User: What chemical problem does this site on a BolA family transcriptional regulator from Pseudomonadota pose for an antibody Fv?

Target: MTTGITAEALRARLAELLAPSQLEVIDESAAHAGHAGAAPGGGTHFRVRIASPRFAGLSPVARHRLVYDSLRDFLERGLHALAIETL

Starting heavy (VH) and light (VL) chains: VH: QVQLLESGGKLVKPGGSLRLSCAASGFTISDYSMIWIRQAPGKGLEWISYINWRGDRIIYADSLMGRFTISRDNAKNSLYLQMNSLRTEDTAVYYCARAYEFELSPDVQFNPITHWGQGTLVTVSS VL: DIVMTQSPLSLPVTPGEPASISCRSSQSLDEDLALLAPEWYLQKPGQSPQLLIYLLDERFSGVPDRFSGSGSGTDFTLKISRVEAEDAGVYYCMQSAHYPATFGGGTKVEIK

Folding the sequences together gives this model.
């Protein structure tokens, strides 16, 4: 499934909302696409690696919720696999 | 239109074996995490087995005691449940399901079940 | 395994009135994990279950805003602000924060 969601869109959203000191967004949709052919990445499977001053004082899971909340509307648009690594 | 269609449910004797199939259409099965859930007649839902979208993590409910094996065939767009050493308490409708994959750490994951099949009835009786 | 205990087991409701369903976990989903679980499902008579709420309080696509989820620690609640006839069925909570995932025993909502 292809959603039109891009790593660039997620990066821009997280940069705007969380002012990260480190940010990497990886579209993992393409990682398994090779077994089915050369289809473009589907924009459904992402990994986020992020450090942010907004995490100060938050537990690890609270940091995850903060990242999730920043991306909430992407889930409604078809993002359905999300791995969040808070640094 | 996303569809999940289970098949293979039938009457089997205790100690027997049975393989359930789930044909997926309207989506590619390897893009999603997949789950088997069962429901004994007149009873509640029981989560029984899970395979992640990569196919590299598989989890079973402790109640299965190692008797069931989940697998999938991406070329056939199908999910399977091999059930061995069947017992009367395994009598249930078995649902195939598709789920989101949220990973917070290697040890903490959430899998909301977004789509369910119609179910297939397995009856274990002498 | 985490046991999820629902109450009440049966809930007769007059159309237009609110309903509240409780789900309690056998051990604390620590304060942060409670922000992300449980899920709530509805099984209407003769149908397969359907997702209503996930990640504690997120409504799944197409779910009316009269449904809301809340809770923390061991205590979680699904509320229906105004019950409609189509809401009849059995409601299940589920946690998947600690595998294996486990469902509650169900709450049957009946429309009077």
């Amino acid at each position: 499934m292809t959603t039109g969601i891009t790593a660039e869109a997620l990066r821009a959203r997280l940069a705007e909302l969380l002012a990260p000191s480190q940010l990497e967004v990886i579209d993992e949709s393409a990682a398994h696409a090779g077994h089915a052919g050369a289809a473009p990445g589907g924009g459904t499977h992402f990994r986020v690696r992020i450090a942010s001053p907004r995490f100060a004082g938050l537990s690890p899971v609270a940091r995850h919720r903060l990242v999730y909340d920043s991306l909430r509307d992407f889930l409604e648009r078809g993002l359905h696999a999300l791995a969040i690594e808070t640094l | 239109q996303v569809q999940l269609l289970e098949s293979g449910g039938k009457l089997v004797k205790p100690g027997g074996s049975l393989r359930l199939s789930c044909a997926a259409s309207g989506f590619t099965i390897s893009d999603y995490s997949m789950i088997w859930i069962r429901q004994a007649p007149g009873k509640g839902l029981e989560w029984i087995s899970y395979i992640n979208w990569r196919g590299d993590r598989i989890i079973y409910a402790d109640s299965l005691m190692g008797r069931f094996t989940i697998s999938r065939d991406n070329a056939k767009n199908s999910l399977y449940l091999q059930m061995n050493s069947l017992r009367t308490e395994d009598t249930a409708v078995y649902y195939c399901a598709r789920a989101y994959e949220f990973e917070l750490s290697p040890d903490v994951q959430f899998n909301p079940i977004t789509h369910w099949g119609q179910g297939t009835l397995v009856t274990v009786s002498s | 395994d985490i046991v999820m205990t629902q109450s009440p087991l049966s809930l007769p409701v007059t159309p237009g009135e609110p309903a509240s369903i409780s789900c309690r976990s056998s051990q604390s989903l620590d304060e942060d994990l409670a922000l992300l679980a449980p899920e709530w499902y509805l099984q209407k008579p003769g149908q397969s279950p359907q997702l209503l709420i996930y990640l504690l309080d997120e409504r799944f696509s197409g779910v009316p805003d009269r449904f809301s989820g809340s809770g923390s620690g061991t205590d979680f609640t699904l509320k229906i602000s105004r019950v409609e006839a189509e809401d009849a069925g059995v409601y299940y909570c589920m946690q998947s924060a600690h595998y294996p995932a486990t469902f509650g025993g169900g709450t049957k909502v009946e429309i009077k």

Advisor: The binder must pair with an exposed strand edge while accommodating neighbouring helices that mix greasy and charged side chains. Initially, the heavy CDR3 loop runs along the target's His80 to Ile84, and the light chain meets its Arg65, Tyr68 and Arg72. Every structure and binding outcome here is computed, not measured. Numbering is sequential along each chain, and residues not marked heavy or light are the target's.

User: What do heavy L104T and light L36N do?

Advisor: Predicted binding is reduced, so the starting design remains the baseline. Heavy Leu104 lay against His64, while light Leu36 had no stable contact. The candidate cannot be placed reliably, so lost hydrophobic surface is only a possible cause.

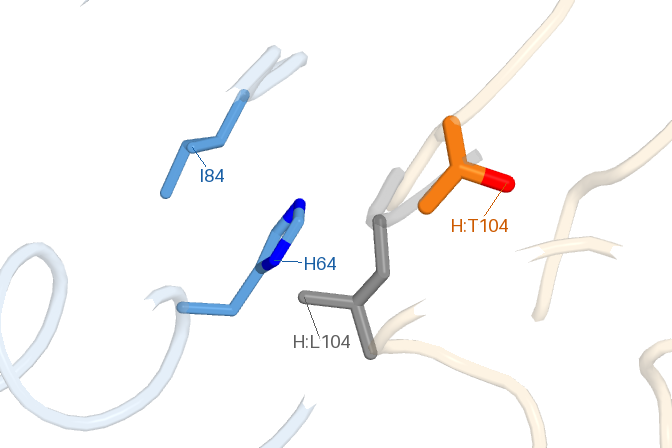
Heavy L104T beside His64 and Ile84, with the old side chain gray, the new one orange and target residues blue. Here and below, any dashes link polar atoms that lie close in one sampled model; the text goes by what most predictions agree on, which may be fewer bonds.

User: And heavy Y32Q, Y100Q, F102M and E103I?

Advisor: The predicted effect is strongly negative. The mutations remove two rings from His80, another from Leu75 and Leu82, and a salt bridge to Arg47. With the resulting structure uncertain, none can be singled out.

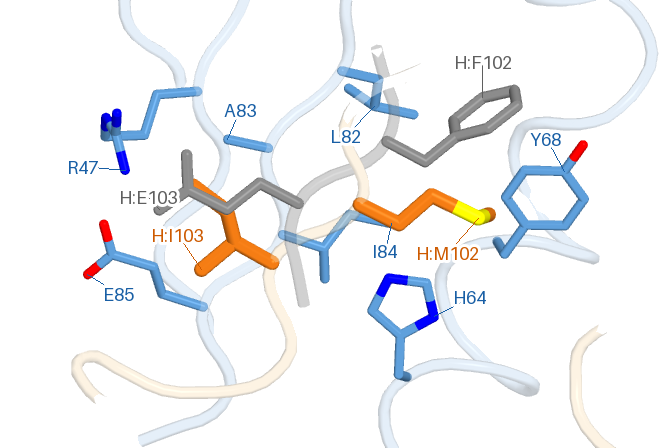
Heavy E103I and F102M near Arg47, Tyr68 and Leu82.

User: What about heavy D31L with light D32E and Y54I?

Advisor: This candidate is less likely to bind, by the model. Heavy Asp31 hydrogen-bonded through its backbone to His45 and His80, while both light residues only grazed the target. No dependable pose emerges to explain the drop.

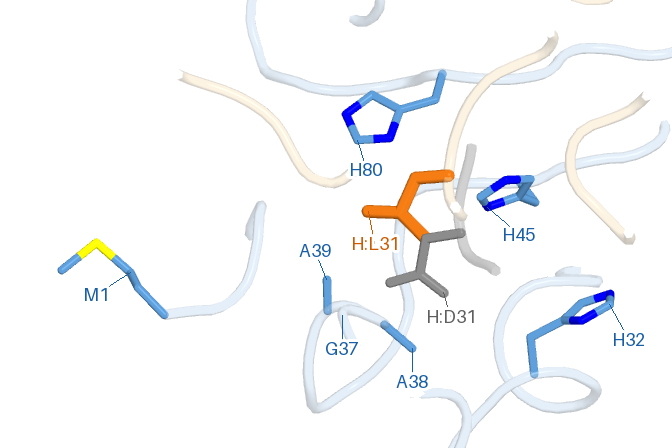
Heavy D31L near His45 and His80.

User: Heavy L104F with light L36W?

Advisor: Predicted binding is improved, making this the baseline. Heavy Phe104 keeps the backbone hydrogen bond and side-chain contact with His64 and also reaches Ile84. Light Trp36 covers Val61, His64, Arg65 and Tyr68. Both rings plausibly bury more surface, though their contributions cannot be separated.

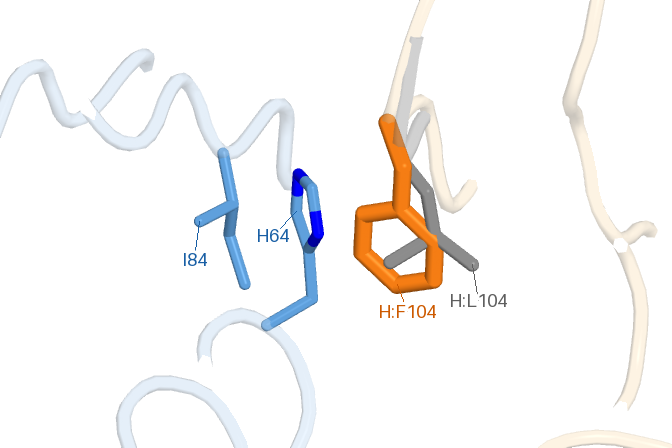
Heavy L104F beside His64 and Ile84.

User: Next, heavy D31N and W53H with light W36L?

Advisor: Predicted binding falls sharply. Heavy Trp53 rested against His32, His45 and Ala81, and light Trp36 against the helix. Both shrink as heavy position 31 loses its charge, but the pose is too uncertain to assign blame.

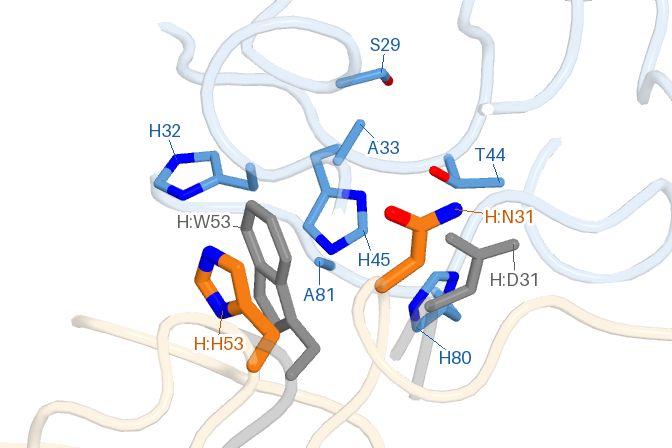
Heavy D31N and W53H near His32, His45 and His80.

User: How do heavy D31Y and E103Q with light D30N fare?

Advisor: The predicted effect is negative. Heavy Tyr31 keeps its backbone bonds and adds Ala33, and light position 30 stays clear of the target. Heavy Gln103 still pairs with the strand but loses the Arg47 salt bridge, a plausible cost alongside hydrogen bonds lost elsewhere to His80 and Arg65.

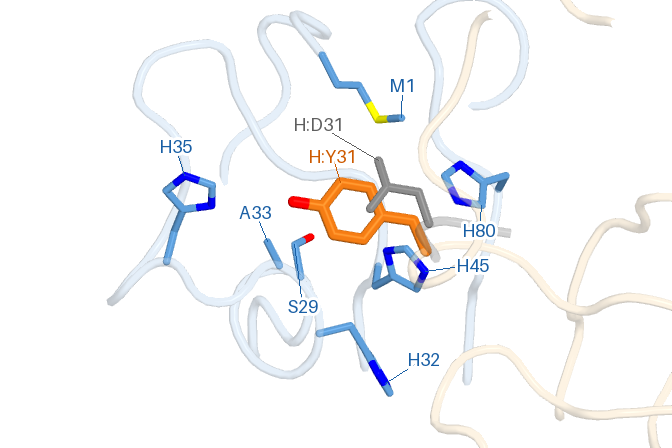
Heavy D31Y near Ala33, His45 and His80.

User: And heavy E101K with light W36G and L55Q?

Advisor: The model makes this far less likely to bind. Heavy Glu101 paired with the backbone of His80 and Leu82, and light Trp36 and Leu55 both touched Tyr68. Reversing a charge while removing hydrophobic cover may be too disruptive, but there is no trustworthy structure to check.

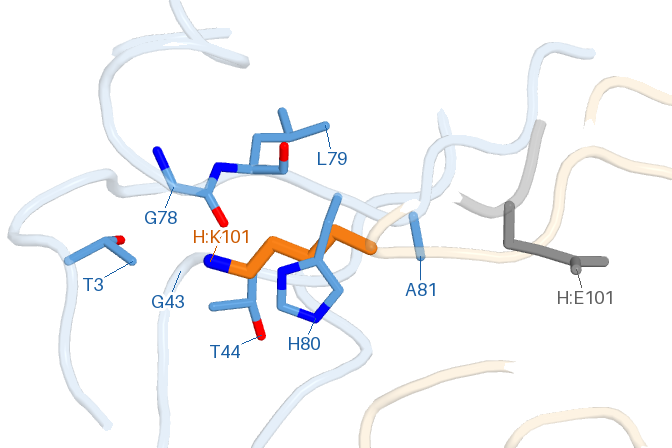
Heavy E101K, laid onto the earlier design's pose, near His80 and Ala81.

User: What follows from heavy Y100W and F104V with light Y54D?

Advisor: Predicted binding is reduced. Heavy Trp100 leaves His80 for Leu75 and Glu76, and the smaller heavy Val104 misses Ile84. Light Asp54 trades Leu75 for bonds to Tyr68 and Arg72, but light Glu58 loses its own Arg72 salt bridge, suggesting little net gain in charge pairing.

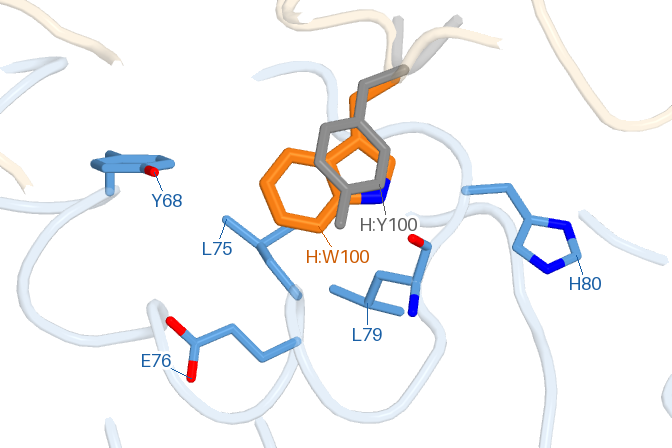
Heavy Y100W near Leu75, Glu76 and His80.

User: Heavy D31S, Y100F and F110I with light D57Y?

Advisor: The predicted effect is positive, and all four enter the baseline. Heavy Phe100 extends from His80 to Leu75, Leu79, Ala81 and Leu82, perhaps because a ring without a hydroxyl settles more easily among leucines. Heavy Ser31 adds a side-chain hydrogen bond to His80. Heavy Ile110 has no stable contact, and light Tyr57 gives up the Arg65 salt bridge. No single mutation is isolated.

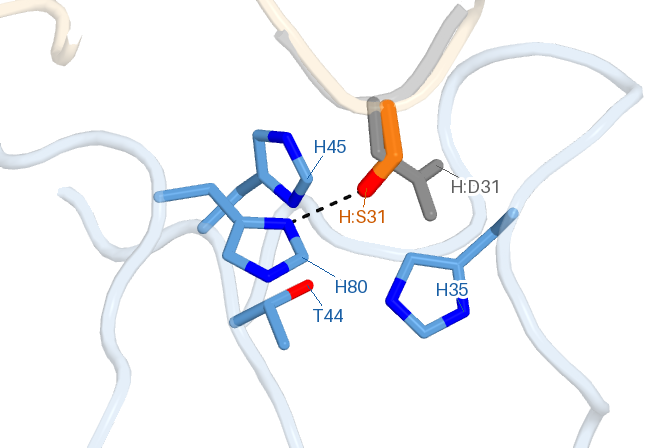
Heavy D31S near His45 and His80.

User: What about heavy E101M and light A34G?

Advisor: Binding is predicted to weaken. Heavy Met101 preserves the strand pairing but loses Ala81, and heavy Phe104 loses its hydrogen bond to His64. Light position 34 touches nothing either way, although glycine could loosen its loop.

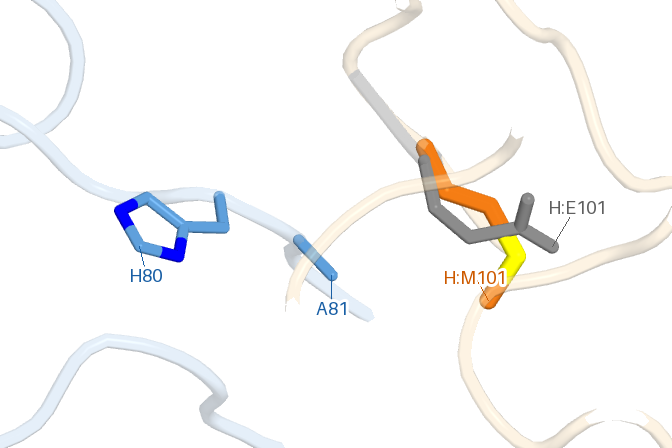
Heavy E101M beside His80 and Ala81.

User: And heavy S31T and F104Y with light D32N and Y57W?

Advisor: By the model, this is less likely to bind. Heavy Thr31 bonds as serine did, while heavy Tyr104 keeps His64 and Ile84 but loses its backbone hydrogen bond. Light Asn32 no longer brushes Val61, and light Trp57 gains Arg65. These small shifts offer no clear explanation.

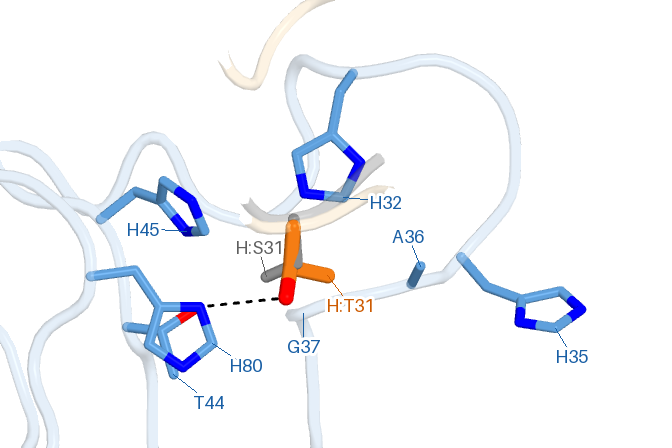
Heavy S31T near His45 and His80.

User: Heavy E103L with light W36E?

Advisor: The predicted effect is negative. Heavy Leu103 retains backbone bonds to Leu82 and Ile84 but cannot form the Arg47 salt bridge. Light Glu36 loses tryptophan's contacts with Val61 and Arg65. Either loss could matter.

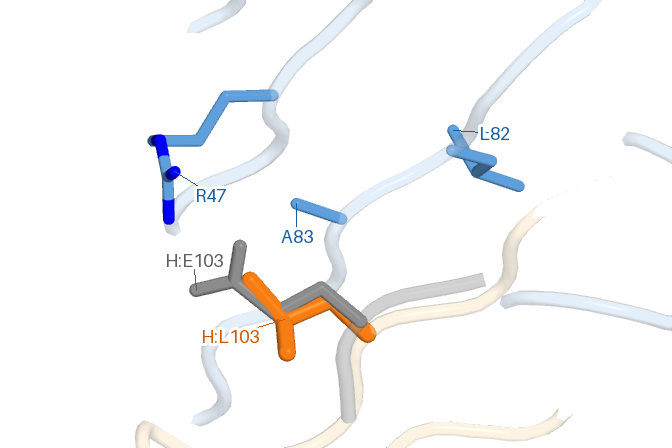
Heavy E103L near Arg47, Leu82 and Ala83.

User: How about heavy T28R, F102Y and E103D?

Advisor: Predicted binding is greatly reduced, and the contacts do not explain why. Heavy Asp103 keeps the salt bridge and strand pairing, heavy Tyr102 adds Leu82 to Tyr68 and Leu75, and heavy Arg28 stays out of contact. A buried hydroxyl or a shorter acid might carry a hidden cost.

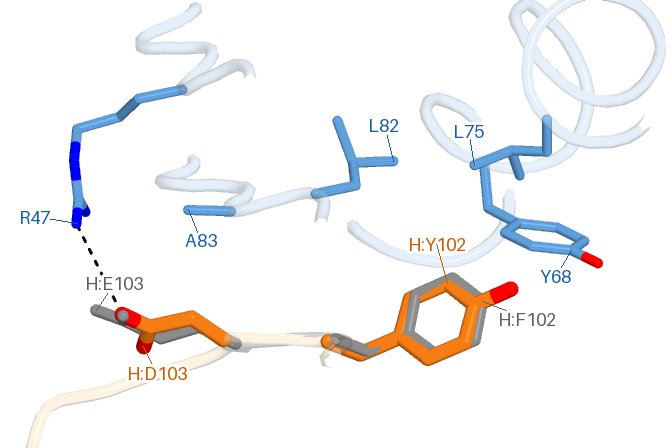
Heavy E103D and F102Y near Arg47, Tyr68 and Leu75.

User: And heavy Y32F and V108L with light W36L?

Advisor: This candidate is more likely to bind, by the model, and becomes the baseline. Heavy Phe32 stays against His80 without tyrosine's hydrogen bond, heavy Leu108 makes no stable contact, and light Leu36 keeps Val61 but releases Arg65. Contacts do not account for the gain, though tryptophan appears dispensable at light position 36.

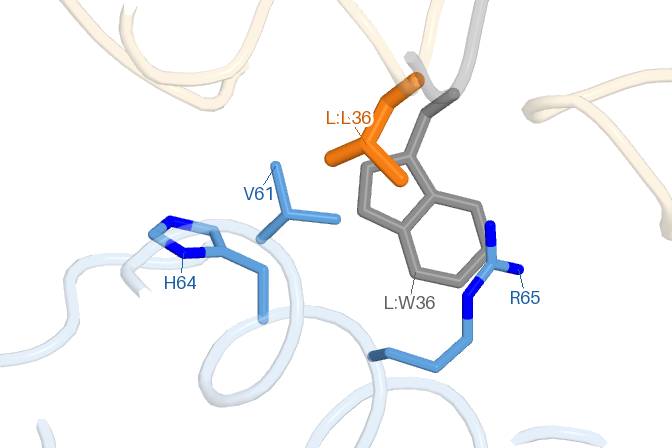
Light W36L near Val61, His64 and Arg65.

User: What do heavy W53T and light D32V do?

Advisor: They have a large negative predicted effect and leave the pose unresolved. Heavy Trp53 spanned Glu28, His45 and Ala81, whereas light Asp32 only skimmed Val61. Losing the broad ring is the likelier cause, consistent with the candidate containing heavy W53H.

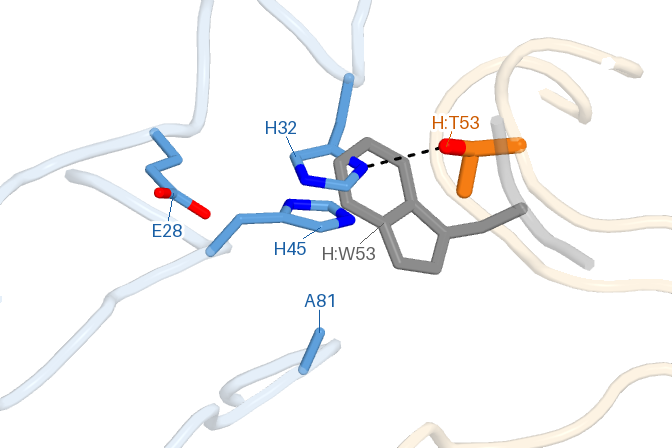
Heavy W53T near Glu28, His45 and Ala81.

User: Heavy F32Y, F100R and F104L with light Y57D?

Advisor: Predicted binding drops steeply. Heavy Arg100 exchanges the whole patch from Leu75 to Leu82 for a hydrogen bond to Leu75's backbone, and heavy Leu104 loses Ile84. Heavy Tyr32 regains its His80 hydrogen bond and light Asp57 its Arg65 salt bridge, but these apparently cannot replace the buried surface.

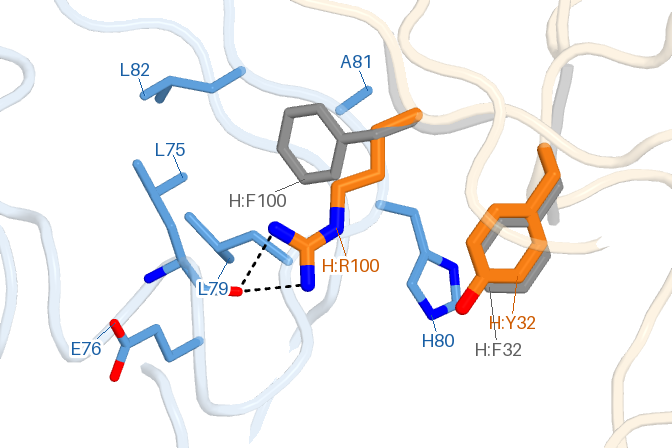
Heavy F100R and F32Y near Leu75, His80 and Leu82.

User: What about heavy F27Y, S31F and F100D?

Advisor: The model finds this much less likely to bind. Heavy Asp100 retains only His80, suggesting that charge of either sign suits this patch poorly. Heavy Phe31 gains Met1, His32 and Thr44 but loses serine's bond to His80. Heavy Tyr27 makes no stable contact, and heavy Arg54 loses its Glu28 salt bridge.

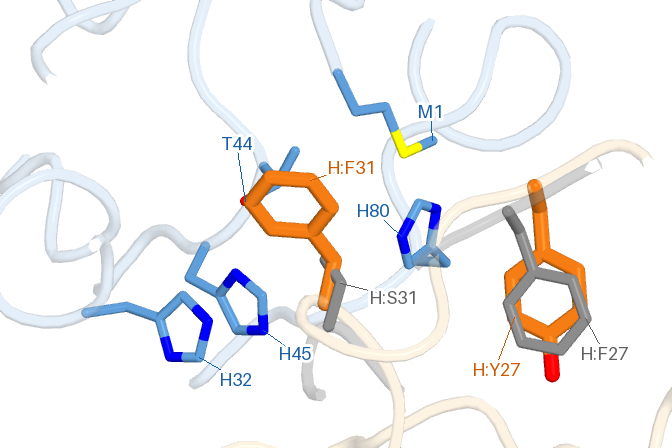
Heavy S31F and F27Y near Met1, His32 and His80.

User: And heavy S31L, R54K, F102Y and F104A?

Advisor: Predicted binding is reduced. Heavy Leu31 touches His45 and His80 without serine's side-chain bond. Heavy Lys54 loses Glu28 yet remains near the like-charged Arg47. Heavy Ala104 holds only a backbone bond to His64, while heavy Tyr102 leaves Leu75 for His64 and Ile84, perhaps partly filling the vacated space.

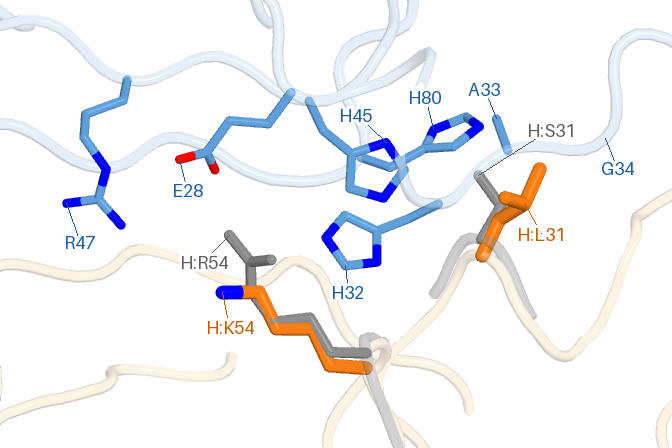
Heavy S31L and R54K near Glu28, Arg47 and His80.

User: Which design comes out best, and what does this target want?

Advisor: The baseline formed by heavy Y32F and V108L with light W36L is best, with a confidently modelled interface and predicted binding far above the start. It carries heavy D31S, Y32F, Y100F, L104F, V108L and F110I plus light D57Y, with light Leu36 restored.

Final sequences: VH: QVQLLESGGKLVKPGGSLRLSCAASGFTISSFSMIWIRQAPGKGLEWISYINWRGDRIIYADSLMGRFTISRDNAKNSLYLQMNSLRTEDTAVYYCARAFEFEFSPDLQINPITHWGQGTLVTVSS VL: DIVMTQSPLSLPVTPGEPASISCRSSQSLDEDLALLAPEWYLQKPGQSPQLLIYLLYERFSGVPDRFSGSGSGTDFTLKISRVEAEDAGVYYCMQSAHYPATFGGGTKVEIK

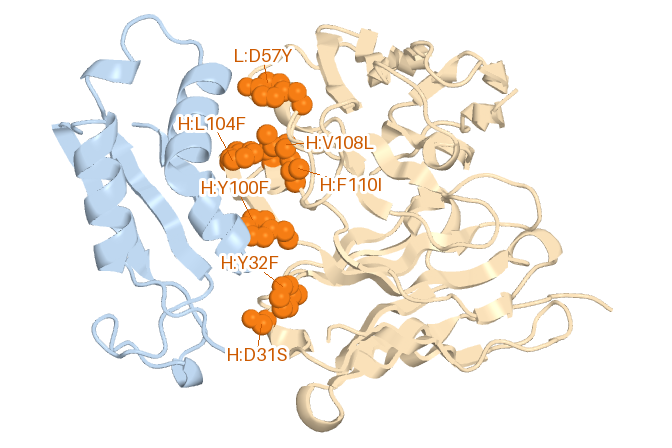
The final complex, with the target pale blue, the binder pale orange and side chains that differ from the start as orange spheres.

The predictions favor backbone pairing from heavy Glu101 and Glu103 to His80, Leu82 and Ile84, with heavy Glu103 also bridging to Arg47. Around this, they favor phenylalanines: heavy 100 on the leucine-rich patch, 102 against Tyr68 and Leu75, 104 against His64 and Ile84, and 32 against His80. Small, polar heavy Ser31 suits His80, broad heavy Trp53 covers His45, and heavy Arg54 pairs with Glu28. On the helices, they favor light Leu33 and Leu36 at Val61, light Leu55 at Tyr68, light Tyr57 at Arg65, and light Glu58 between Arg65 and Arg72.

Since mutations always come in groups, the cautions are inferences: avoid charge at heavy 100, shrinking heavy 53 or 104, replacing either heavy CDR3 glutamate, and adding a hydroxyl at heavy 102 or 104.